The target is the DCC1-like thiol-disulfide oxidoreductase family protein from unclassified Pelagicoccus (possibly one domain of it).

Target sequence: MRSRKTDVLPLERPLLVWDGDCDFCKRCVLLWRRLVKQNVDDCPYQECSMQLDSVSSEQFARRVYLLEPGGNHLGGASAVYRSLASTRLRFLDRLYSKSHTFAAISETVYAFVARHRSVFSELLGALLPKKA

Starting nanobody, numbered sequentially along the chain: QVQLQESGGGLVQAGGSLRLSCAASGSTFRFYYMGWYRQAPGKQRELVAHSYSYGDTDYADSVKGRFTISRDNAKNTVYLQMNSLKPEDTAVYYCNARQFLRGYRVAVYWGQGTQVTVSS

A model of the two together, with the target as the first chain:
Amino acid sequence: MRSRKTDVLPLERPLLVWDGDCDFCKRCVLLWRRLVKQNVDDCPYQECSMQLDSVSSEQFARRVYLLEPGGNHLGGASAVYRSLASTRLRFLDRLYSKSHTFAAISETVYAFVARHRSVFSELLGALLPKKA
Amino acid sequence: QVQLQESGGGLVQAGGSLRLSCAASGSTFRFYYMGWYRQAPGKQRELVAHSYSYGDTDYADSVKGRFTISRDNAKNTVYLQMNSLKPEDTAVYYCNARQFLRGYRVAVYWGQGTQVTVSS
Repeated sequence: MRSRKTDVLPLERPLLVWDGDCDFCKRCVLLWRRLVKQNVDDCPYQECSMQLDSVSSEQFARRVYLLEPGGNHLGGASAVYRSLASTRLRFLDRLYSKSHTFAAISETVYAFVARHRSVFSELLGALLPKKA
Repeated sequence: QVQLQESGGGLVQAGGSLRLSCAASGSTFRFYYMGWYRQAPGKQRELVAHSYSYGDTDYADSVKGRFTISRDNAKNTVYLQMNSLKPEDTAVYYCNARQFLRGYRVAVYWGQGTQVTVSS
């Protein structure tokens, strides 16, 4: 008899997609996991990039993406903040939504860190104050 | 047709050990999650441990330090080493696997379950 124990379901939780070949990104995801617990899933794009037809592997390599149930996605700082909305840091997502200035600064800082992640990876490994 | 088959359950004295295995058949693709849930009579199914394809693991607080999940990707098999077993660990243990699919979907696979009974 065929098993009834296999289901194909829509996403039930947001899915953070990140660059599995990036050591800095992996360290960030490990810290991020402690904050979100099991409220948000994650997957390296090398293993799940096929979920987004409109986002290329190069784009996944440049920034993180958050896939939301229902088919929406966010990238960059907005993805990070939205992924933290179930935690005590939920104010970041609200500020991003309400303030153009906060959003612009956030994405600028994100882009700067992403461009220089080899430097920040070395700083994280050698001098690291842990992200709170 | 992917099927998960658990094995290794049984009766054991408190303080003892068991090793559960779960083999996936009918597929050669790599699951994002493989892991274990358990359900005691009259209770809801609860997470015990997950193994992510990228090597990270996650454990329920009640089993940390006593249970270890490990994974053999070549055989699509996940293991749960259960040490220092307590009567409250008595439950049916279910293997679970998940694969994220295109179009904002996830394939969720469950095994049939294996009984673990810990006598005091």

Every structure and every binding outcome described here is computed from models, not measured, so each effect is a prediction.

## Y104L in CDR3

The first design makes one substitution, Y104L, near the middle of CDR3. It is predicted to be tolerated, ranking about level with the starting nanobody, which stays the working design. Y104 packs on target residues L11, L52, L67, G71 and N72, pairs backbone to backbone with L11, and hydrogen-bonds through its side chain to the backbone of G71. L104 keeps the L11 pairing and most of the packing, adds M50, and gives up the side-chain hydrogen bond. Leucine is large and greasy enough to suit this mostly nonpolar patch, which probably offsets the lost polar contact.

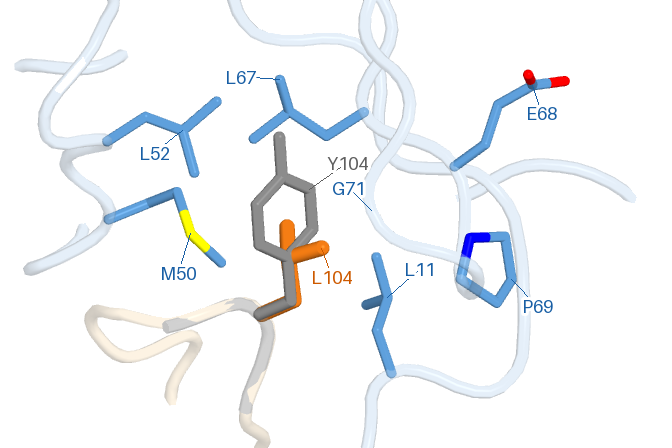
Y104L beside target residues L11, M50, L52, L67 and G71, with the old side chain in gray, the new one in orange and the target in blue. Throughout, dashed lines are the polar contacts of just the one model drawn; the description keeps to bonds found in a majority of the models.

## F100I, L101H and A107M in CDR3

Three CDR3 substitutions come together here: F100I, L101H and A107M. The design ranks far worse in the prediction, and the working design is unchanged. Before the change, F100 packs on the target's L11, L15, D41 and C43, L101 packs on V8, and A107 only just reaches D7 and V8. Afterward the model no longer places any of the three reliably. One plausible factor is that histidine, being more polar than leucine, suits V8 poorly, but the trial cannot separate the three changes.

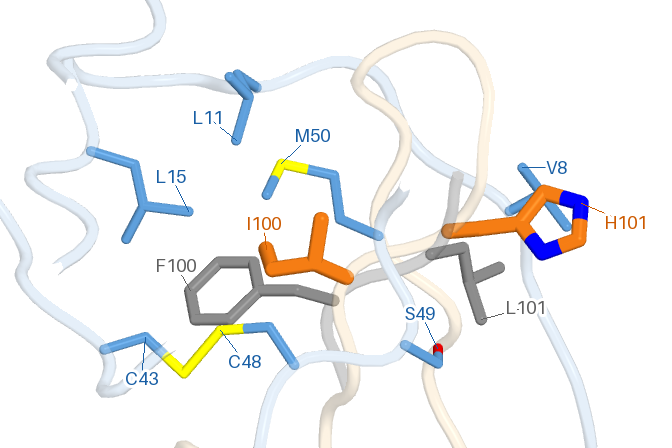
F100I and L101H near target residues V8, L11, L15 and C43.

## Y54S in CDR2

This design carries a single CDR2 substitution, Y54S. It comes out ahead in the prediction and becomes the working design. Y54 packs on the target's W18 and P44 and hydrogen-bonds to D42; S54 makes no lasting contact at all. Y32 also lets go of D42. Elsewhere, the binder's R102 forms a salt bridge with the target's D53, and V106 packs on L11. The lost contacts do not explain the gain; the new salt bridge may contribute, though that is only an inference.

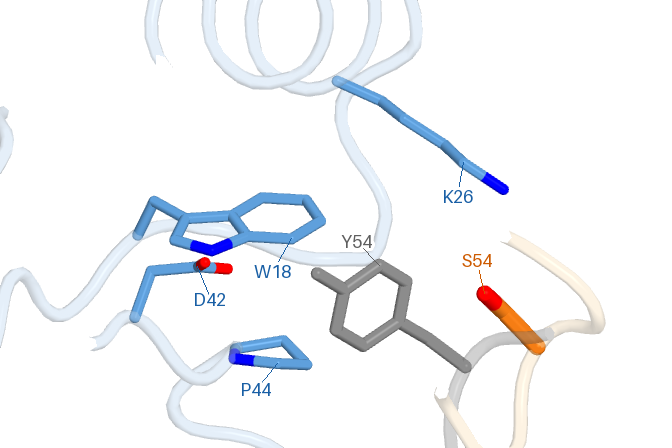
Y54S near target residues W18, K26, D42 and P44.

## S53R in CDR2 and V106T in CDR3

Two substitutions are paired, S53R in CDR2 and V106T in CDR3. The design ranks worse in the prediction, so S53 and V106 stay. S53 has no steady partner in the working design, whereas R53 gains a salt bridge with the target's E47. At 106, the backbone pairing with L9 survives, but threonine loses valine's packing on L11. W110 also loses its backbone pairing with K5. Threonine's polar hydroxyl is probably a poorer match for leucine, but the pair leaves the blame unassigned.

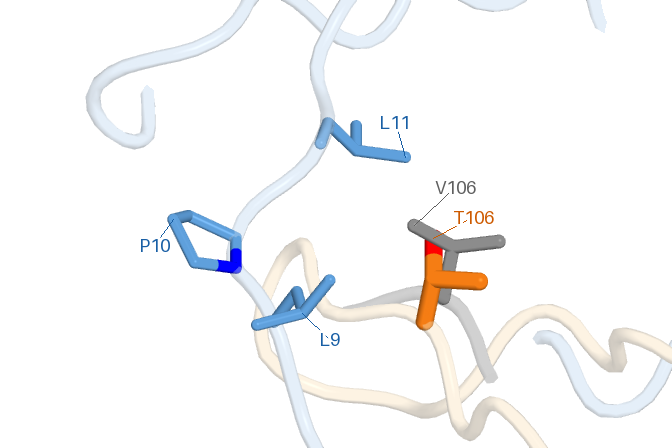
V106T beside target residues L9, P10 and L11.

## L101F and Y104I in CDR3

L101F and Y104I are made together in CDR3. They are predicted to be damaging, by a large margin, and are not carried forward. In the working design L101 packs on the target's V8, while Y104 has its packing around L11, L52, L67, G71 and N72, its hydrogen bond to the backbone of G71, and a further one to H73. Neither replacement is placed with confidence in the model. Isoleucine cannot make tyrosine's side-chain hydrogen bonds, which may matter, but L101F could equally be at fault.

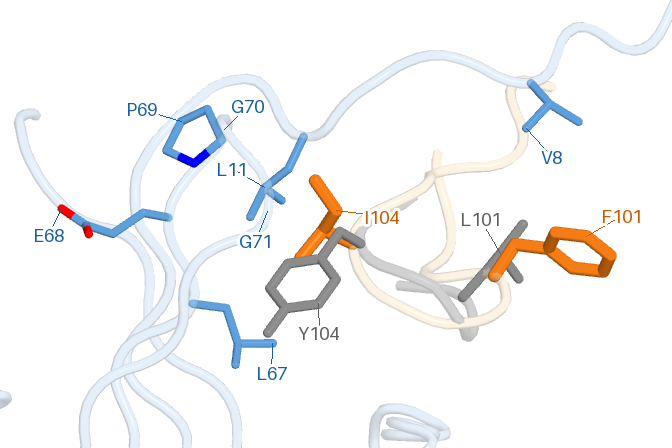
L101F and Y104I near target residues V8, L11, L67 and G71.

## Y104V in CDR3

Here Y104V is the only substitution. The design falls far behind the working design in the prediction, and Y104 is retained. Valine still packs on the target's L11 and L67, but contacts with L52, G71 and N72 disappear, as do the backbone pairing with L11 and the hydrogen bonds to H73 and the backbone of G71. Because nothing else changes, the predicted loss belongs to this substitution. Valine is smaller than either tyrosine or leucine, and probably fills too little of the patch.

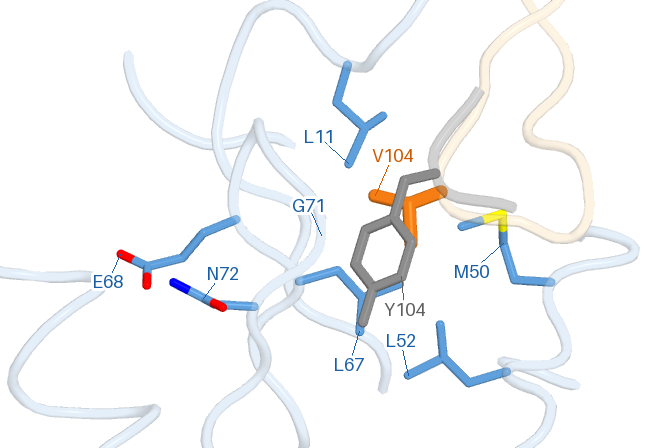
Y104V beside target residues L11, L52, L67, G71 and N72.

## R98L and F100I in CDR3

This design combines R98L and F100I, both in CDR3. It ranks far worse in the prediction, leaving the working design as it was. R98 sits near the target's R13, a like charge. F100 packs on L11, L15, D41, C43 and M50, and its backbone hydrogen-bonds to S49. Neither new side chain has a dependable position in the model. Removing a charge near R13 might look helpful, yet the pair fares badly; losing the aromatic ring of F100 is a possible reason, not an isolated one.

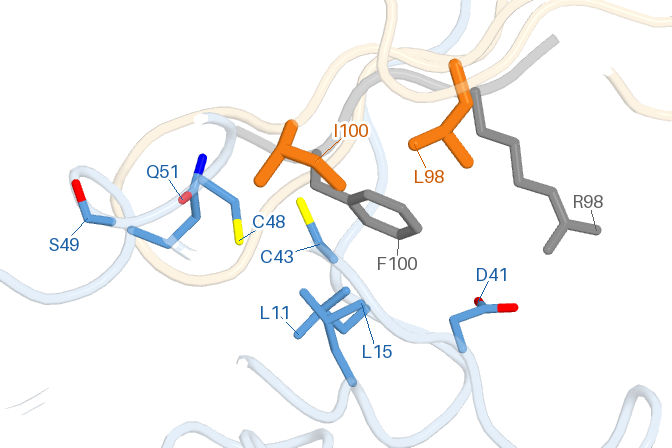
R98L and F100I near target residues L11, L15, D41, C43 and S49.

## Y52K in CDR2

One CDR2 substitution is made, Y52K. It comes out behind in the prediction, and Y52 remains. Tyrosine has no steady target contact at this position, so little is given up directly. The new lysine, however, lies close to the target's R33. Both side chains are positively charged, and their repulsion is the likely reason for the worse ranking.

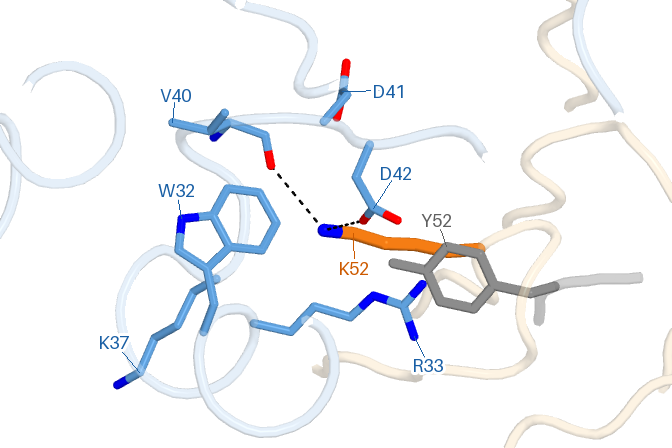
Y52K near target residues R33, K37, D41 and D42.

## Y32A in CDR1, with R102T and Y104W in CDR3

Three substitutions are combined: Y32A in CDR1, and R102T and Y104W in CDR3. Together they rank far worse in the prediction, and none is kept. Y32 has no lasting contact beforehand, and A32 merely approaches the target's C43. R102 exchanges its salt bridge with D53 for packing on Q51. W104 retains the L11 pairing and much of the packing, but its side chain now hydrogen-bonds to the backbones of E68 and N72 rather than to G71 and H73. Loss of the charge pair at 102 may contribute, but the contacts do not account for so large a drop.

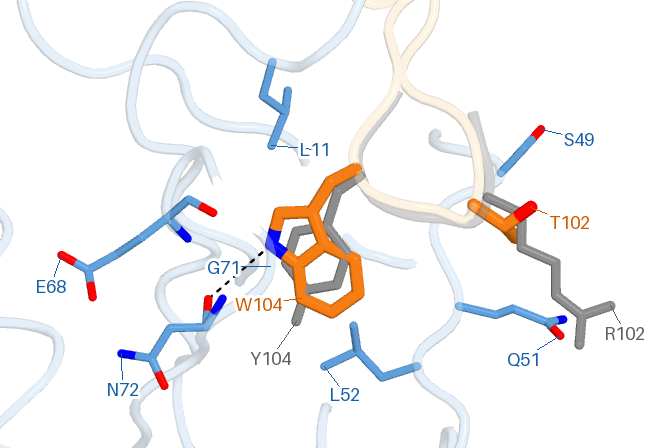
R102T and Y104W near target residues L11, Q51, L52, E68 and G71.

## Y32M in CDR1, with L101W and Y104I in CDR3

Y32M in CDR1 joins L101W and Y104I in CDR3. The combination is predicted to be strongly damaging, and the working design stands. Y32 starts without a steady contact, L101 packs on the target's V8, and Y104 holds its full set of contacts from L11 to H73. None of the three replacements settles into a trustworthy position. Tryptophan is much bulkier than leucine and may not fit against V8, though any of the three could be responsible.

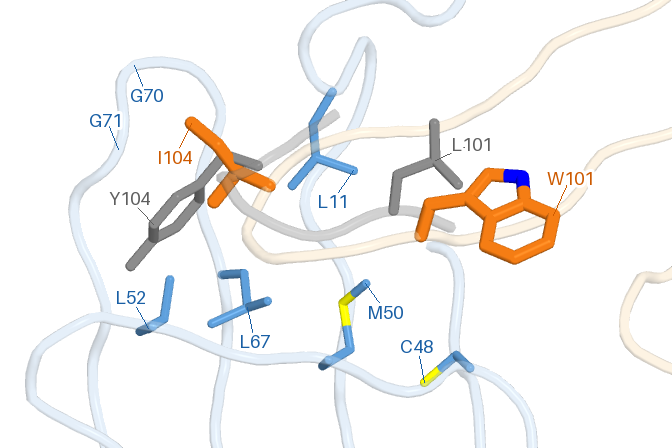
L101W and Y104I near target residues L11, L52, L67 and G71.

## Y33T in CDR1 and R105M in CDR3

This design pairs Y33T in CDR1 with R105M in CDR3. It ranks far worse in the prediction, and both original residues stay. Y33 has no steady contact in the working design, and R105 packs on the target's V8. Neither new residue can be placed confidently. Methionine is nonpolar and should in principle tolerate V8, so these contacts offer no clear explanation for the result.

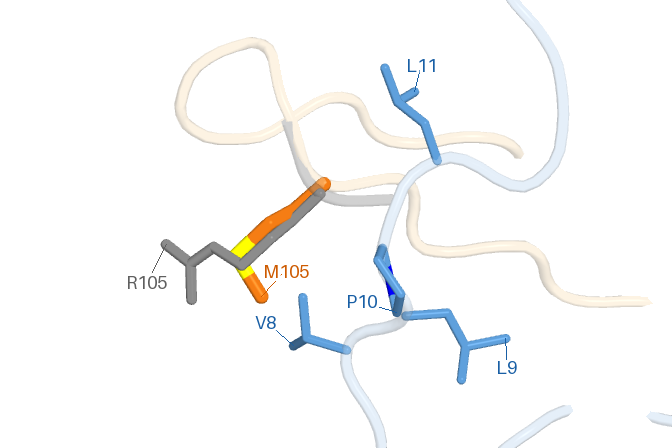
R105M beside target residues V8, L9, P10 and L11.

## R98E, R105Y and V106M in CDR3

Three CDR3 positions change at once: R98E, R105Y and V106M. The design falls far behind in the prediction and is set aside. R98 lies near the like-charged R13, R105 packs on the target's V8, and V106 pairs with the backbone of L9 while packing on L11. All three replacements lack a reliable placement. Glutamate should suit R13 by charge, so charge at that spot cannot explain the drop; methionine's greater bulk at 106 is one possibility among several.

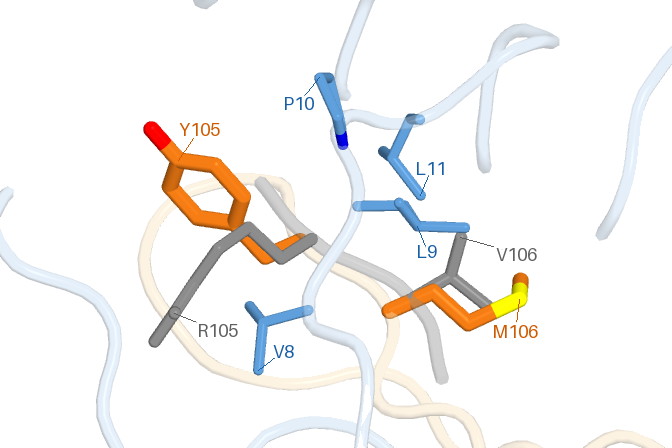
R105Y and V106M beside target residues V8, L9, P10 and L11.

## Y33G in CDR1, with Y104G and V108L in CDR3

Y33G in CDR1 is combined with Y104G and V108L in CDR3. The prediction ranks this design far worse, and the working design is kept. Y33 has no steady contact, Y104 has its broad packing and hydrogen bonds, and V108 pairs backbone to backbone with the target's D7. The model gives no dependable position for any of the replacements. Glycine has no side chain with which to fill the patch around L11 and L67, a likely contributor, although the other two changes are not ruled out.

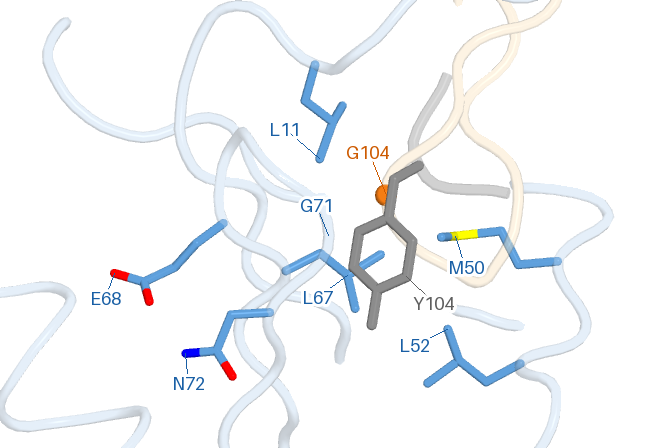
Y104G near target residues L11, L52, L67, G71 and N72.

## Y52D and S54D in CDR2

Two acidic residues enter CDR2 together, Y52D and S54D. The pair is predicted to be advantageous and becomes part of the working design. Neither Y52 nor S54 has a steady contact beforehand. Now D52 forms salt bridges with the target's K26 and R33, and D54 forms one with K26, despite lying near the like-charged E47. Y33 gains hydrogen bonds to R33 and D42, while R102's salt bridge with D53 and W110's pairing with K5 are lost. Opposite charges probably explain the gain, consistent with lysine's poorer showing at 52.

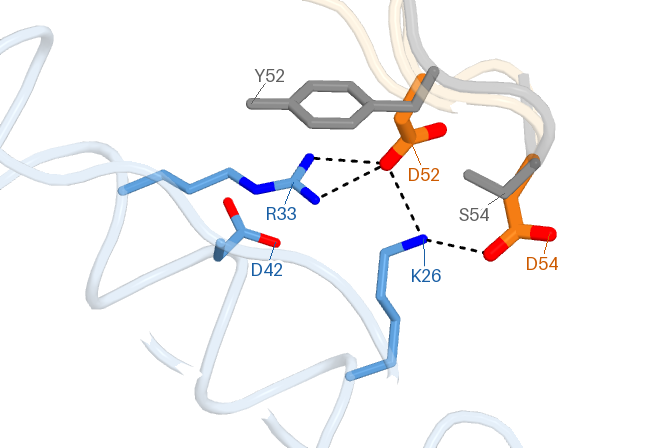
Y52D and S54D near target residues K26, R33 and D42.

## R102P, R105Y and Y109F in CDR3

Three CDR3 substitutions are made: R102P, R105Y and Y109F. The design comes out ahead in the prediction, and all three are carried forward. R102 gives up a hydrogen bond to the target's Q51, and P102 makes only slight contact around C48 to Q51, while neighboring G103 gains a backbone pairing with Q51. Y105 packs on P10 as well as V8, and F109 packs on T6, where Y109 only grazed D7. Added nonpolar and aromatic contact is the probable reason, though the three shares cannot be divided.

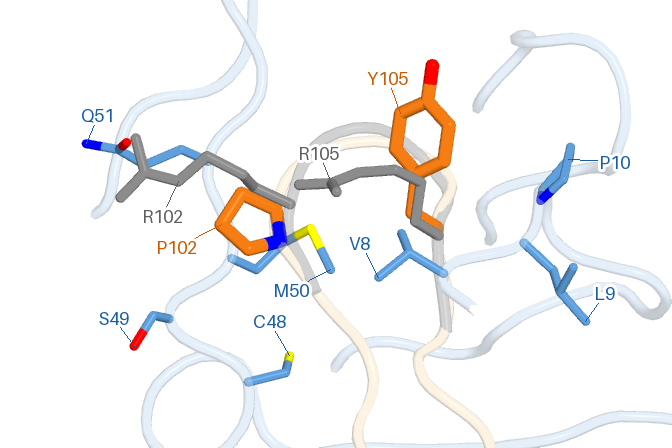
R102P and R105Y near target residues V8, P10, C48, M50 and Q51.

## D52Q and D58S in CDR2

The last design makes D52Q and D58S in CDR2. It ranks worse in the prediction, so both aspartates stay. D52's salt bridges with the target's K26 and R33 give way to a single hydrogen bond from Q52 to R33. D58 barely meets R33, and S58 has no steady contact. D56 also loses its salt bridge with K26, although S53 gains a hydrogen bond to E47. Glutamine is neutral, so losing the charge attraction is the likely cause, with D58S a possible partner.

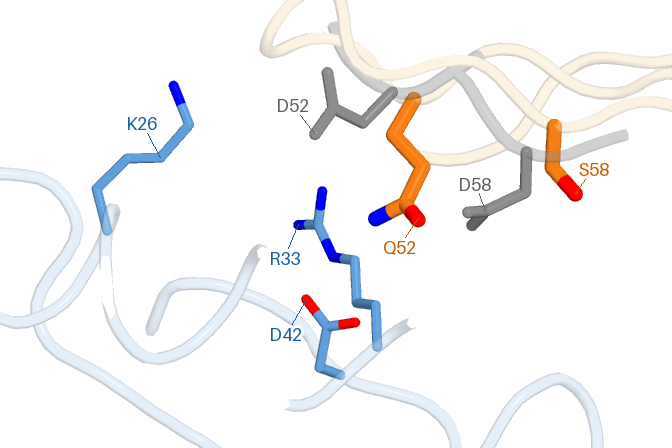
D52Q and D58S near target residues K26, R33 and D42.

## The final design

The overall best is the design that brought in R102P, R105Y and Y109F, on top of D52 and D54. It is predicted to rank far better than the starting nanobody.

Final sequence: QVQLQESGGGLVQAGGSLRLSCAASGSTFRFYYMGWYRQAPGKQRELVAHSDSDGDTDYADSVKGRFTISRDNAKNTVYLQMNSLKPEDTAVYYCNARQFLPGYYVAVFWGQGTQVTVSS

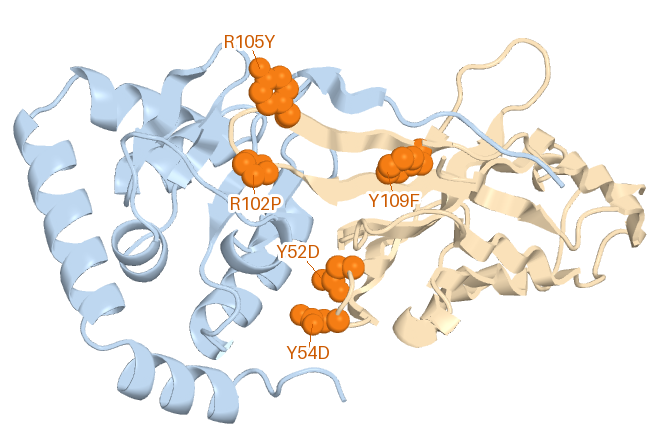
The whole final complex, with the target in pale blue, the binder in pale orange and the side chains that differ from the start as orange spheres.

## What this target wants from a binder

The predictions favor a negatively charged CDR2 facing the target's K26 and R33. Aspartates at 52, 54 and 56 all form salt bridges there in the final model. At 52, lysine alone ranks worse, and glutamine does too, though alongside D58S. Position 54 does not need its original tyrosine.

CDR3 carries the broad nonpolar contact. Position 104 calls for a side chain large enough to cover L11, L52 and L67: tyrosine serves, leucine was tolerated in the starting design, and valine alone is strongly disfavored. Keep F100 against L11, L15 and C43, and L101 against V8; their replacements rank far worse, but only in combinations. V106 is also best left alone, with the same doubt. Tyrosine at 105 and phenylalanine at 109 belong to a favorable trio, although Y105 also appears in a poor combination, so its surroundings matter.

Avoid positive charge facing R33, and undersized side chains at 104. R98 remains unresolved: it lies near R13 but forms a salt bridge with D41 in the final model, and both designs that replace it change other residues as well.